# Exploring substitutions in a nanobody against excisionase

Target, excisionase from Streptomyces: MASTIAQPTLPKLDLVTYKEAKALFAETGHAVSESTMRRWMKEGGRVTVRMAGGVYVSFSDLLVAHGDWVAAAATIP

Starting nanobody, numbered sequentially along the chain: QLQLVESGGGLVQAGGSMRLSCAASRNIVNKPMGWHRQAPGKQRELVAKIIFSLTRYADSVKGRFTISRDNTKNTVYLQMNSLKVEDTAVYYCAATDLAPKREYWGQGTQVTVSS

Modelled complex:
Amino acid sequence: MASTIAQPTLPKLDLVTYKEAKALFAETGHAVSESTMRRWMKEGGRVTVRMAGGVYVSFSDLLVAHGDWVAAAATIP
Amino acid sequence: QLQLVESGGGLVQAGGSMRLSCAASRNIVNKPMGWHRQAPGKQRELVAKIIFSLTRYADSVKGRFTISRDNTKNTVYLQMNSLKVEDTAVYYCAATDLAPKREYWGQGTQVTVSS
Repeated sequence: MASTIAQPTLPKLDLVTYKEAKALFAETGHAVSESTMRRWMKEGGRVTVRMAGGVYVSFSDLLVAHGDWVAAAATIP
Repeated sequence: QLQLVESGGGLVQAGGSMRLSCAASRNIVNKPMGWHRQAPGKQRELVAKIIFSLTRYADSVKGRFTISRDNTKNTVYLQMNSLKVEDTAVYYCAATDLAPKREYWGQGTQVTVSS
């Protein structure tokens, strides 16, 4: 559980599920699978939060990971 | 240095409607935005959020409240319909920068729902 105080039914502004993040990336023209994002968070040791609606991650963290991933891909022949 | 100013609060009868506005001093197009509320003696809770076109709502307001954004006016709205006495609270507009992460808050606007 994410909190020892009253449990909100809506996570903080920046927290999204991987499904939501996939839709947000697609909206901005970036196709990214949920499995790829899960791998980014696991490899980066980033914190996830379990709440009533499932597993949530910081969209800020996903944006950083996405940027790193694109940069790494651009440097591979 | 983003300033958020809420307006539109006041007294409304139960079953009524009210629209809150949150004017931002700078561009909000890429910022998660949301409305929080805090009733006396309770913790502040997020009731609605918007990230680009994604909207989400707390279960207690789902189907009654609608968050929207007009990026050309740097303004976020909360349309509140079918208001209940338990919706009485101070409503705060909030925004989050994503990189680096930073939170901004308005001063709040009182919404009072009378029976």

Nothing here was measured; all structures and outcomes are computed predictions.

## Round 1: Thr96 to Glu

The binder bearing Thr96 to Glu was predicted to underperform the starting design, which remained the parent sequence. In CDR3, Thr96 had only grazed target Leu13 and Asp14. The variant could not be placed reliably, so repulsion from Asp14 was only a possible explanation.

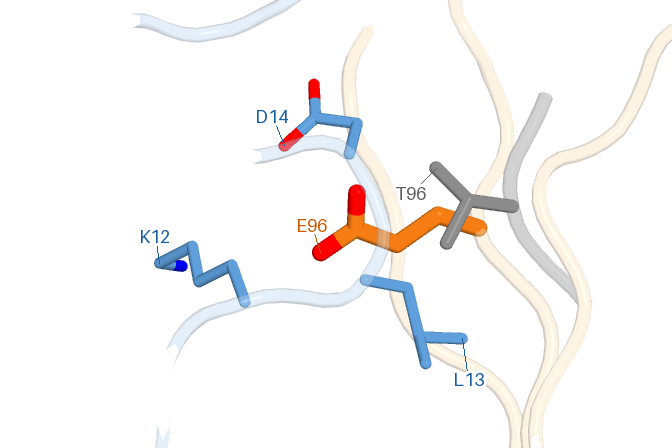
Thr96 to Glu near target Lys12, Leu13 and Asp14, with the old side chain gray, the new one orange and target residues blue. Dashes in these pictures mark polar contacts in a single prediction; the text follows the consensus of the predictions, so the two can differ.

## Round 2: Pro32 to Val and Thr96 to Arg

For predicted binding, Pro32 to Val with Thr96 to Arg was strongly detrimental. Pro32 in CDR1 had rested against target Leu13, which binder Thr96 also brushed. No trustworthy complex emerged, and neither substitution could be blamed individually.

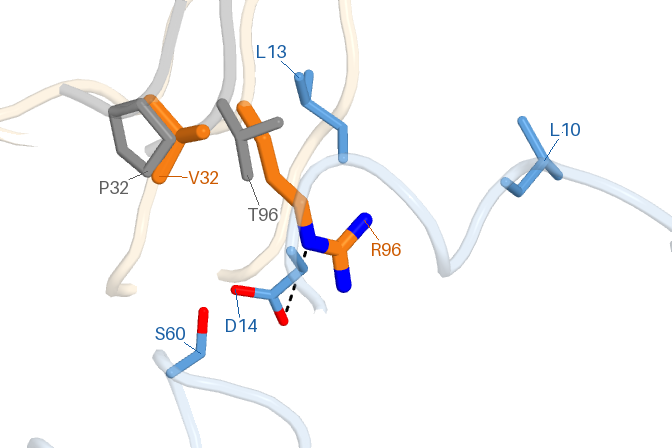
Pro32 to Val and Thr96 to Arg, with target Leu10, Leu13, Asp14 and Ser60.

## Round 3: Ala99 to Ile

The computed verdict on Ala99 to Ile was an improved binder. Ala99 in CDR3 had made no lasting contact, whereas isoleucine reached Leu63 and Val64 on a target helix. Covering this hydrophobic patch probably outweighed losses elsewhere, including the salt bridge from binder Lys101 to target Asp14. The variant became the parent sequence.

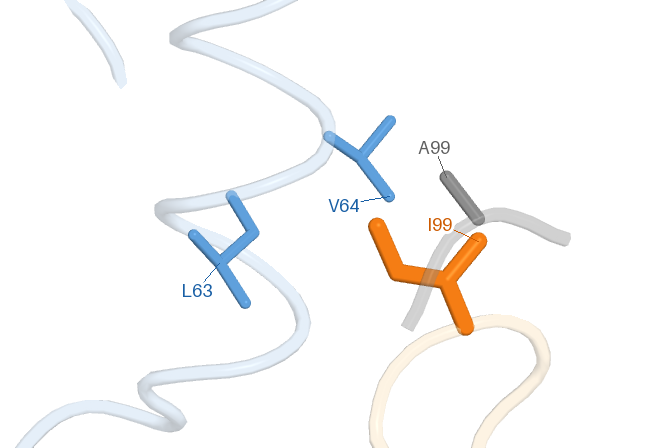
Ala99 to Ile, with target Leu63 and Val64.

## Round 4: Leu54 to Met and Tyr104 to Ile

Predicted binding with Leu54 to Met and Tyr104 to Ile resembled that of the parent sequence, which was retained. In CDR2, methionine lay against target Glu20 and Leu24 as the similarly hydrophobic leucine had, although the binder shifted overall. Neither residue at CDR3 position 104 engaged the target consistently.

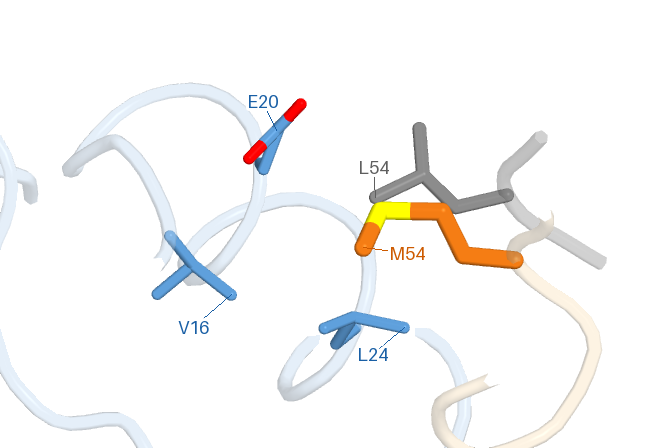
Leu54 to Met, with target Val16, Glu20 and Leu24.

## Round 5: Pro32 to Ala and Leu98 to Phe

Carrying Pro32 to Ala and Leu98 to Phe, the binder outperformed the parent sequence in predicted binding. Ala32 still touched target Leu13. In CDR3, Phe98 kept leucine's contacts with target Asp14, Phe59, Ser60 and Leu63, including a hydrogen bond from its backbone to Ser60. Binder Lys101 regained its salt bridge to Asp14.

The aromatic ring may have filled the site better, but the two substitutions' contributions could not be separated. Both entered the parent sequence.

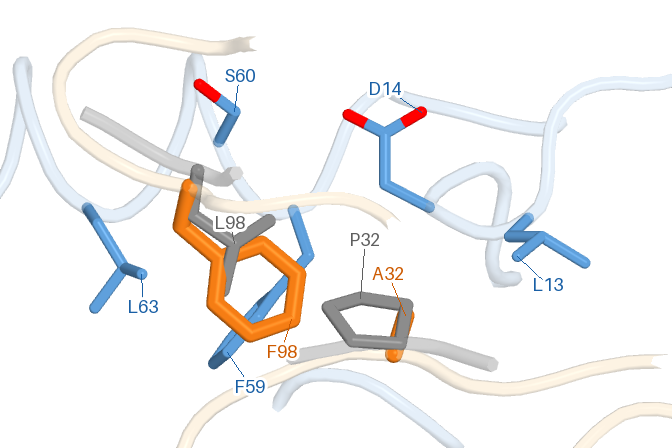
Pro32 to Ala and Leu98 to Phe, with target Leu13, Asp14, Phe59, Ser60 and Leu63.

## Round 6: Thr96 to Glu

The binder bearing Thr96 to Glu was predicted to underperform the new parent sequence. Where threonine had made glancing contact, glutamate hydrogen-bonded to the backbone of target Leu13 and Asp14. It also brought its negative charge close to that of Asp14, which probably cost more than the bonds repaid.

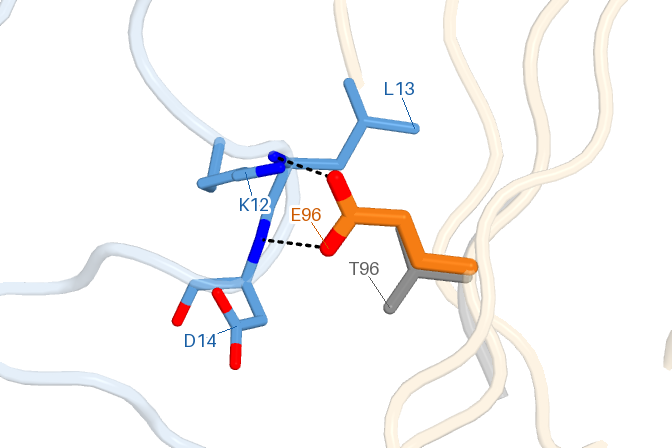
Thr96 to Glu, with target Lys12, Leu13 and Asp14.

## Round 7: Phe52 to Arg and Thr96 to Glu

For modelled binding, Phe52 to Arg with Thr96 to Glu was highly detrimental. Phe52 in CDR2 had covered target Leu24, Glu27 and Thr28. Arginine engaged only Leu24, and the backbone of binder Ser53 lost its hydrogen bond to Glu27. These losses may have compounded the repulsion between Glu96 and target Asp14.

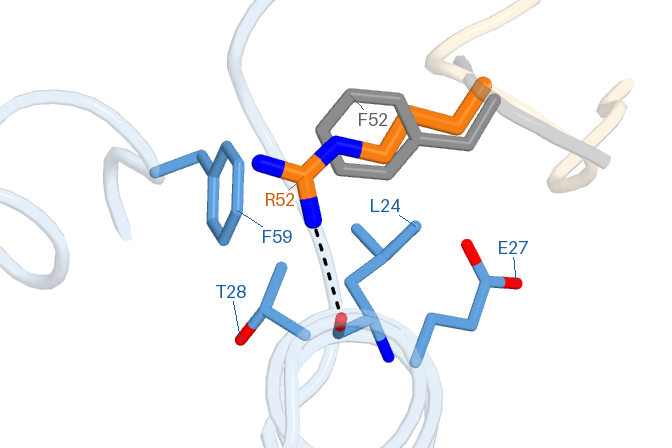
Phe52 to Arg, with target Leu24, Glu27, Thr28 and Phe59.

## Round 8: Pro100 to Thr

The computed verdict on Pro100 to Thr was a severely impaired binder. Neither residue held a steady target contact, but binder Ile51 and Phe52 traded target Leu24 for Phe59. Because proline restricts the backbone, it may have kept CDR3 in a shape that supported the wider interface.

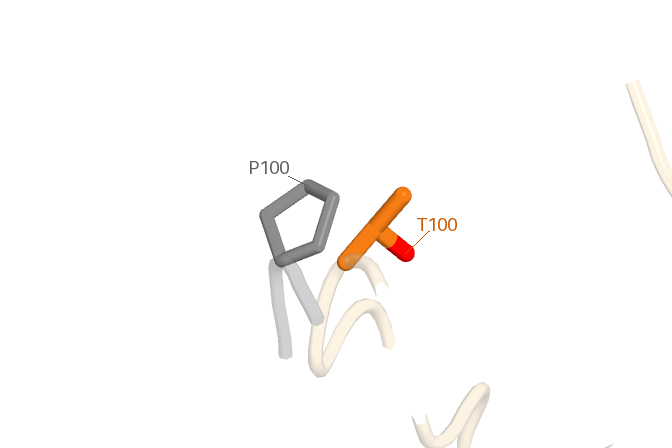
Pro100 to Thr, with the old binder laid onto the new pose and no target residue close enough to draw.

## Round 9: Ile51 to Val

Predicted binding by the Ile51 to Val variant fell far behind that of the parent sequence. Ile51 in CDR2 had pressed against target Leu24, while valine only skimmed Leu24 and Leu13. Being one carbon shorter, it apparently lacked the necessary reach.

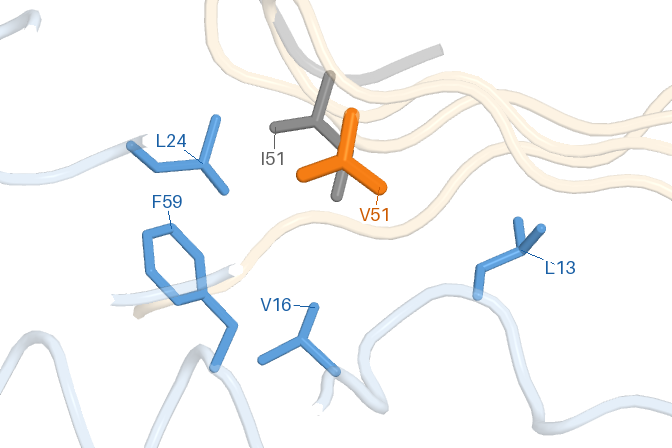
Ile51 to Val, with target Leu13, Val16, Leu24 and Phe59.

## Round 10: Gly34 to Val

Carrying Gly34 to Val, the binder was predicted to bind far less well than the parent sequence. This CDR1 position went from brushing target Leu13 to sitting against it, but binder Ala32 and His36 lost their contacts with that leucine. The added bulk probably occupied space that Leu13 needed.

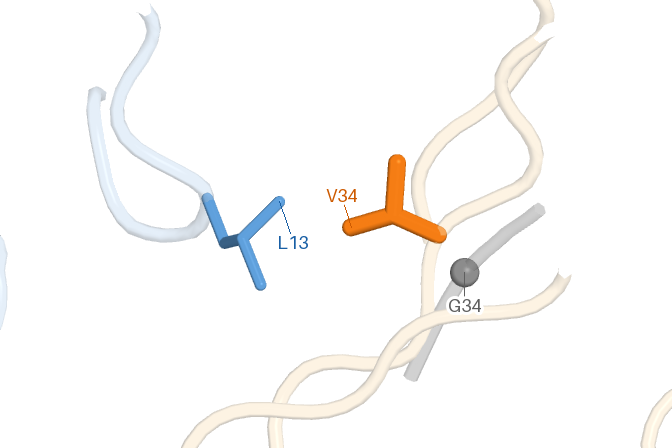
Gly34 to Val, with target Leu13.

## Round 11: Phe98 to Ile

The binder bearing Phe98 to Ile was predicted to underperform the parent sequence by a wide margin. Phenylalanine had contacted target Asp14, Phe59, Ser60 and Leu63. The smaller, beta-branched isoleucine may have fitted poorly, though its complex was too uncertain to interpret.

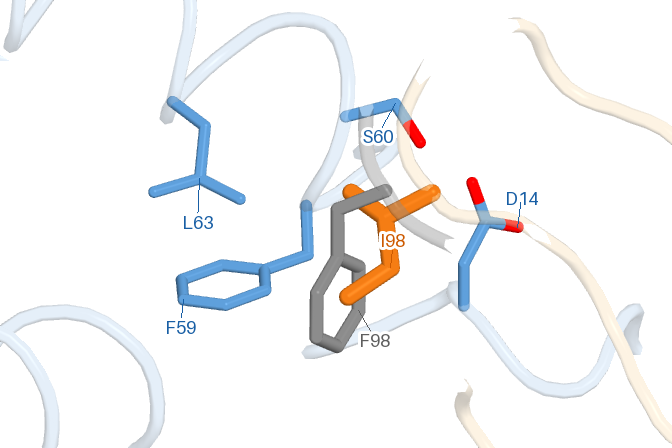
Phe98 to Ile, with target Asp14, Phe59, Ser60 and Leu63.

## Round 12: Lys49 to Asn

For expected binding, Lys49 to Asn was detrimental. Lys49 in CDR2 had leaned on target Leu13 and hydrogen-bonded to the backbone of Leu13 and Leu15. Asparagine kept only the bond to Leu13, suggesting that lysine's length helped it span this loop.

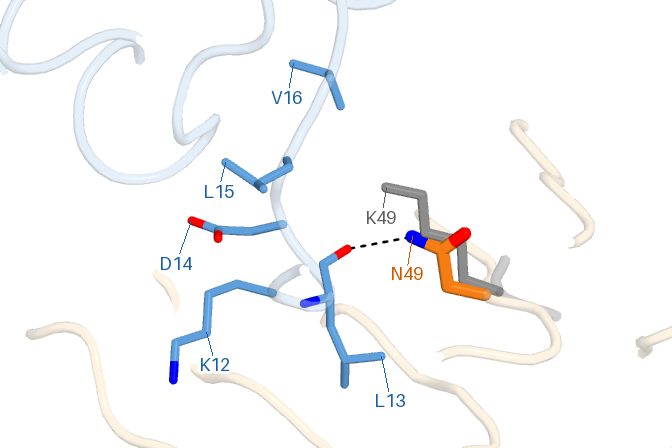
Lys49 to Asn, with target Lys12 through Val16.

## Round 13: Ile51 to Ser

For Ile51 to Ser, the predicted verdict was a greatly impaired binder. No dependable binding arrangement emerged. As with valine, the likely problem was lost hydrophobic contact with target Leu24, which a small polar side chain would struggle to replace.

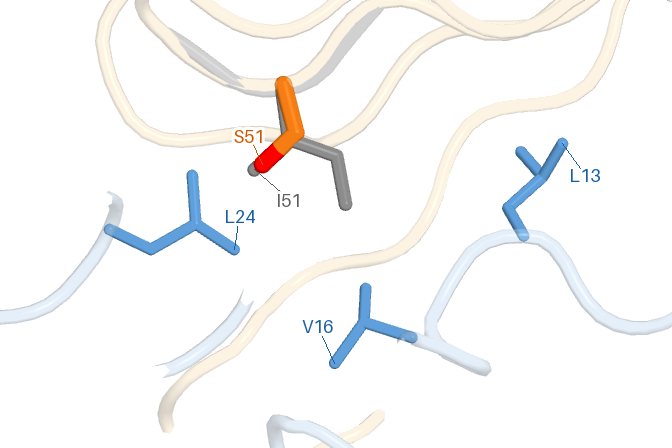
Ile51 to Ser, with the variant laid onto the earlier design's pose beside target Leu13, Val16 and Leu24.

## Round 14: Thr96 to Glu and Arg102 to Glu

Computed binding with Thr96 to Glu and Arg102 to Glu trailed far behind that of the parent sequence. Glu96 again bonded to the target backbone while approaching the charge of Asp14. CDR3 position 102 had no persistent contact before or after, so its contacts did not explain the larger loss than in round 6. The extra negative charge may have contributed.

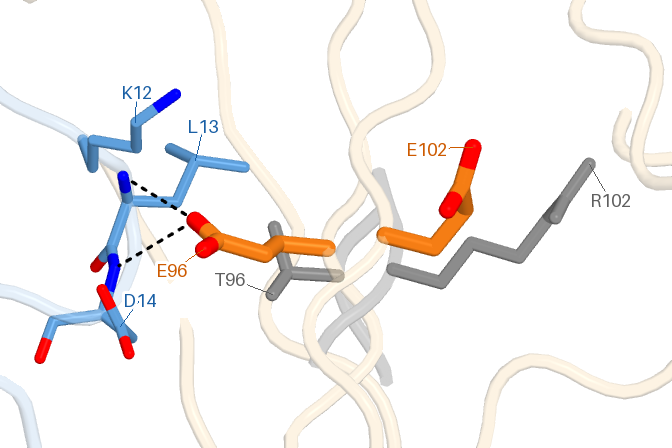
Thr96 to Glu and Arg102 to Glu, with target Lys12, Leu13 and Asp14.

## Round 15: Phe52 to Arg and Thr55 to Ile

Carrying Phe52 to Arg and Thr55 to Ile, the binder roughly matched the parent sequence in predicted binding, and neither substitution was kept. Arg52 retained contact with target Glu27 but gave up Leu24 and Thr28. CDR2 position 55 formed no stable contact either way. The contacts left this tolerance unexplained, but arginine at position 52 did not always bring a net loss.

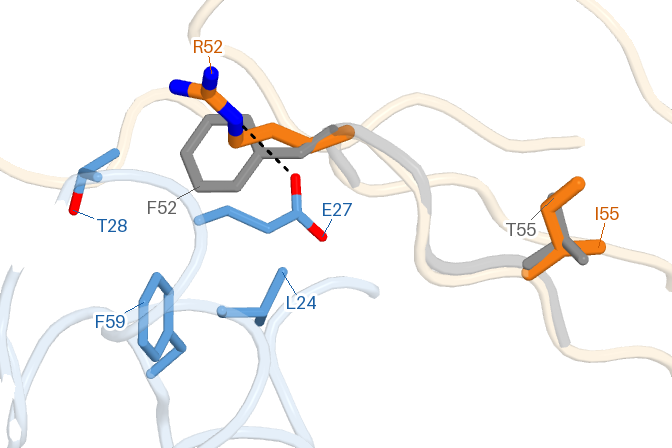
Phe52 to Arg and Thr55 to Ile, with target Leu24, Glu27, Thr28 and Phe59.

## Round 16: Phe98 to Met

The binder bearing Phe98 to Met was expected to underperform the parent sequence. Methionine touched the same target residues and preserved the backbone hydrogen bond to Ser60. The difference may have lain in shape and rigidity, since a flexible chain gives up more freedom on binding than a ring does.

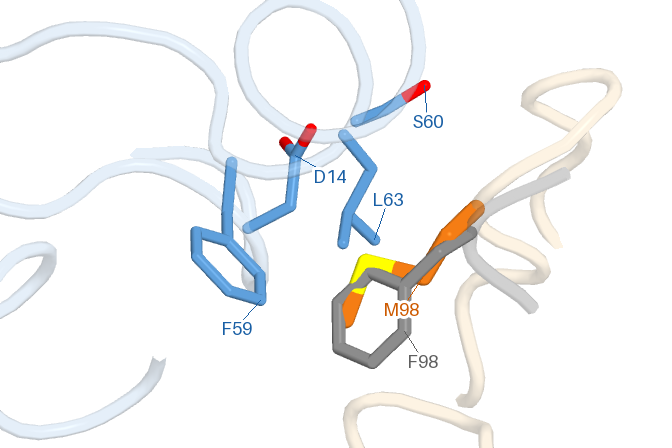
Phe98 to Met, with target Asp14, Phe59, Ser60 and Leu63.

## Round 17: Leu54 to Val and Phe98 to Leu

For predicted binding, Leu54 to Val with Phe98 to Leu was severely detrimental. Val54 still met target Glu20 and Leu24, but Leu98 no longer reached target Phe59. In CDR2, Ile51 lost target Leu24, while Phe52 and the Ser53 backbone lost target Glu27. Two smaller side chains may have loosened the fit, though neither was tested alone on this parent sequence.

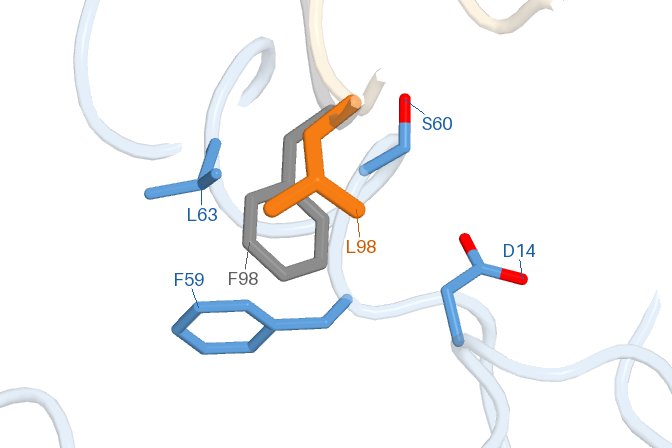
Phe98 to Leu, with target Asp14, Phe59, Ser60 and Leu63.

## The resulting design

The best design came from round 5 and combined Pro32 to Ala, Leu98 to Phe and Ala99 to Ile. It was predicted to bind far better than the starting nanobody, with moderate confidence in the modelled interface.

Final sequence: QLQLVESGGGLVQAGGSMRLSCAASRNIVNKAMGWHRQAPGKQRELVAKIIFSLTRYADSVKGRFTISRDNTKNTVYLQMNSLKVEDTAVYYCAATDFIPKREYWGQGTQVTVSS

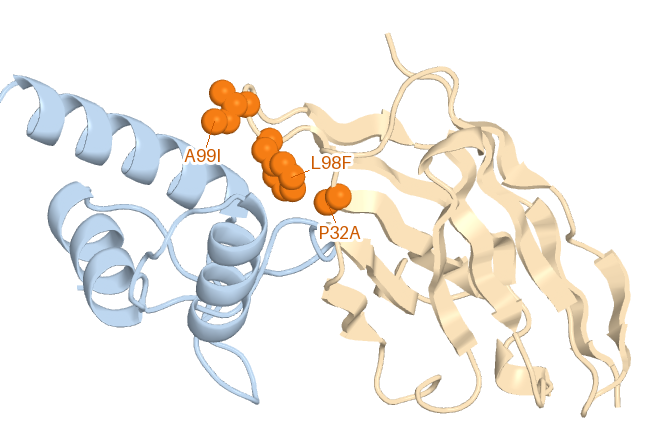
The whole final complex, with the target pale blue, the binder pale orange and the side chains that differ from the start as orange spheres.

## What this target wants from a binder

The predictions favored well-fitted hydrophobic side chains against the target's helices: aromatic Phe98 against target Phe59 and Leu63, Ile99 against target Leu63 and Val64, and Ile51 against target Leu24. Binder Phe52 and Leu54 extended this surface, although arginine and methionine, respectively, were tolerated in particular pairings. Polar support came from binder Ser53, Arg56 and Lys101, which met target Glu27, Glu20 and Asp14, respectively.

At the target loop around Leu13, the predictions favored a long hydrogen-bond donor, binder Lys49, and the room left by Gly34, with Ala32 and His36 contacting the leucine. They also favored an uncharged Thr96 and retention of Pro100, probably for loop shape.

The predictions argued against shortening binder Ile51 or Lys49, enlarging Gly34, replacing Phe98 with isoleucine or methionine, and placing glutamate at position 96 beside target Asp14, even when it added hydrogen bonds.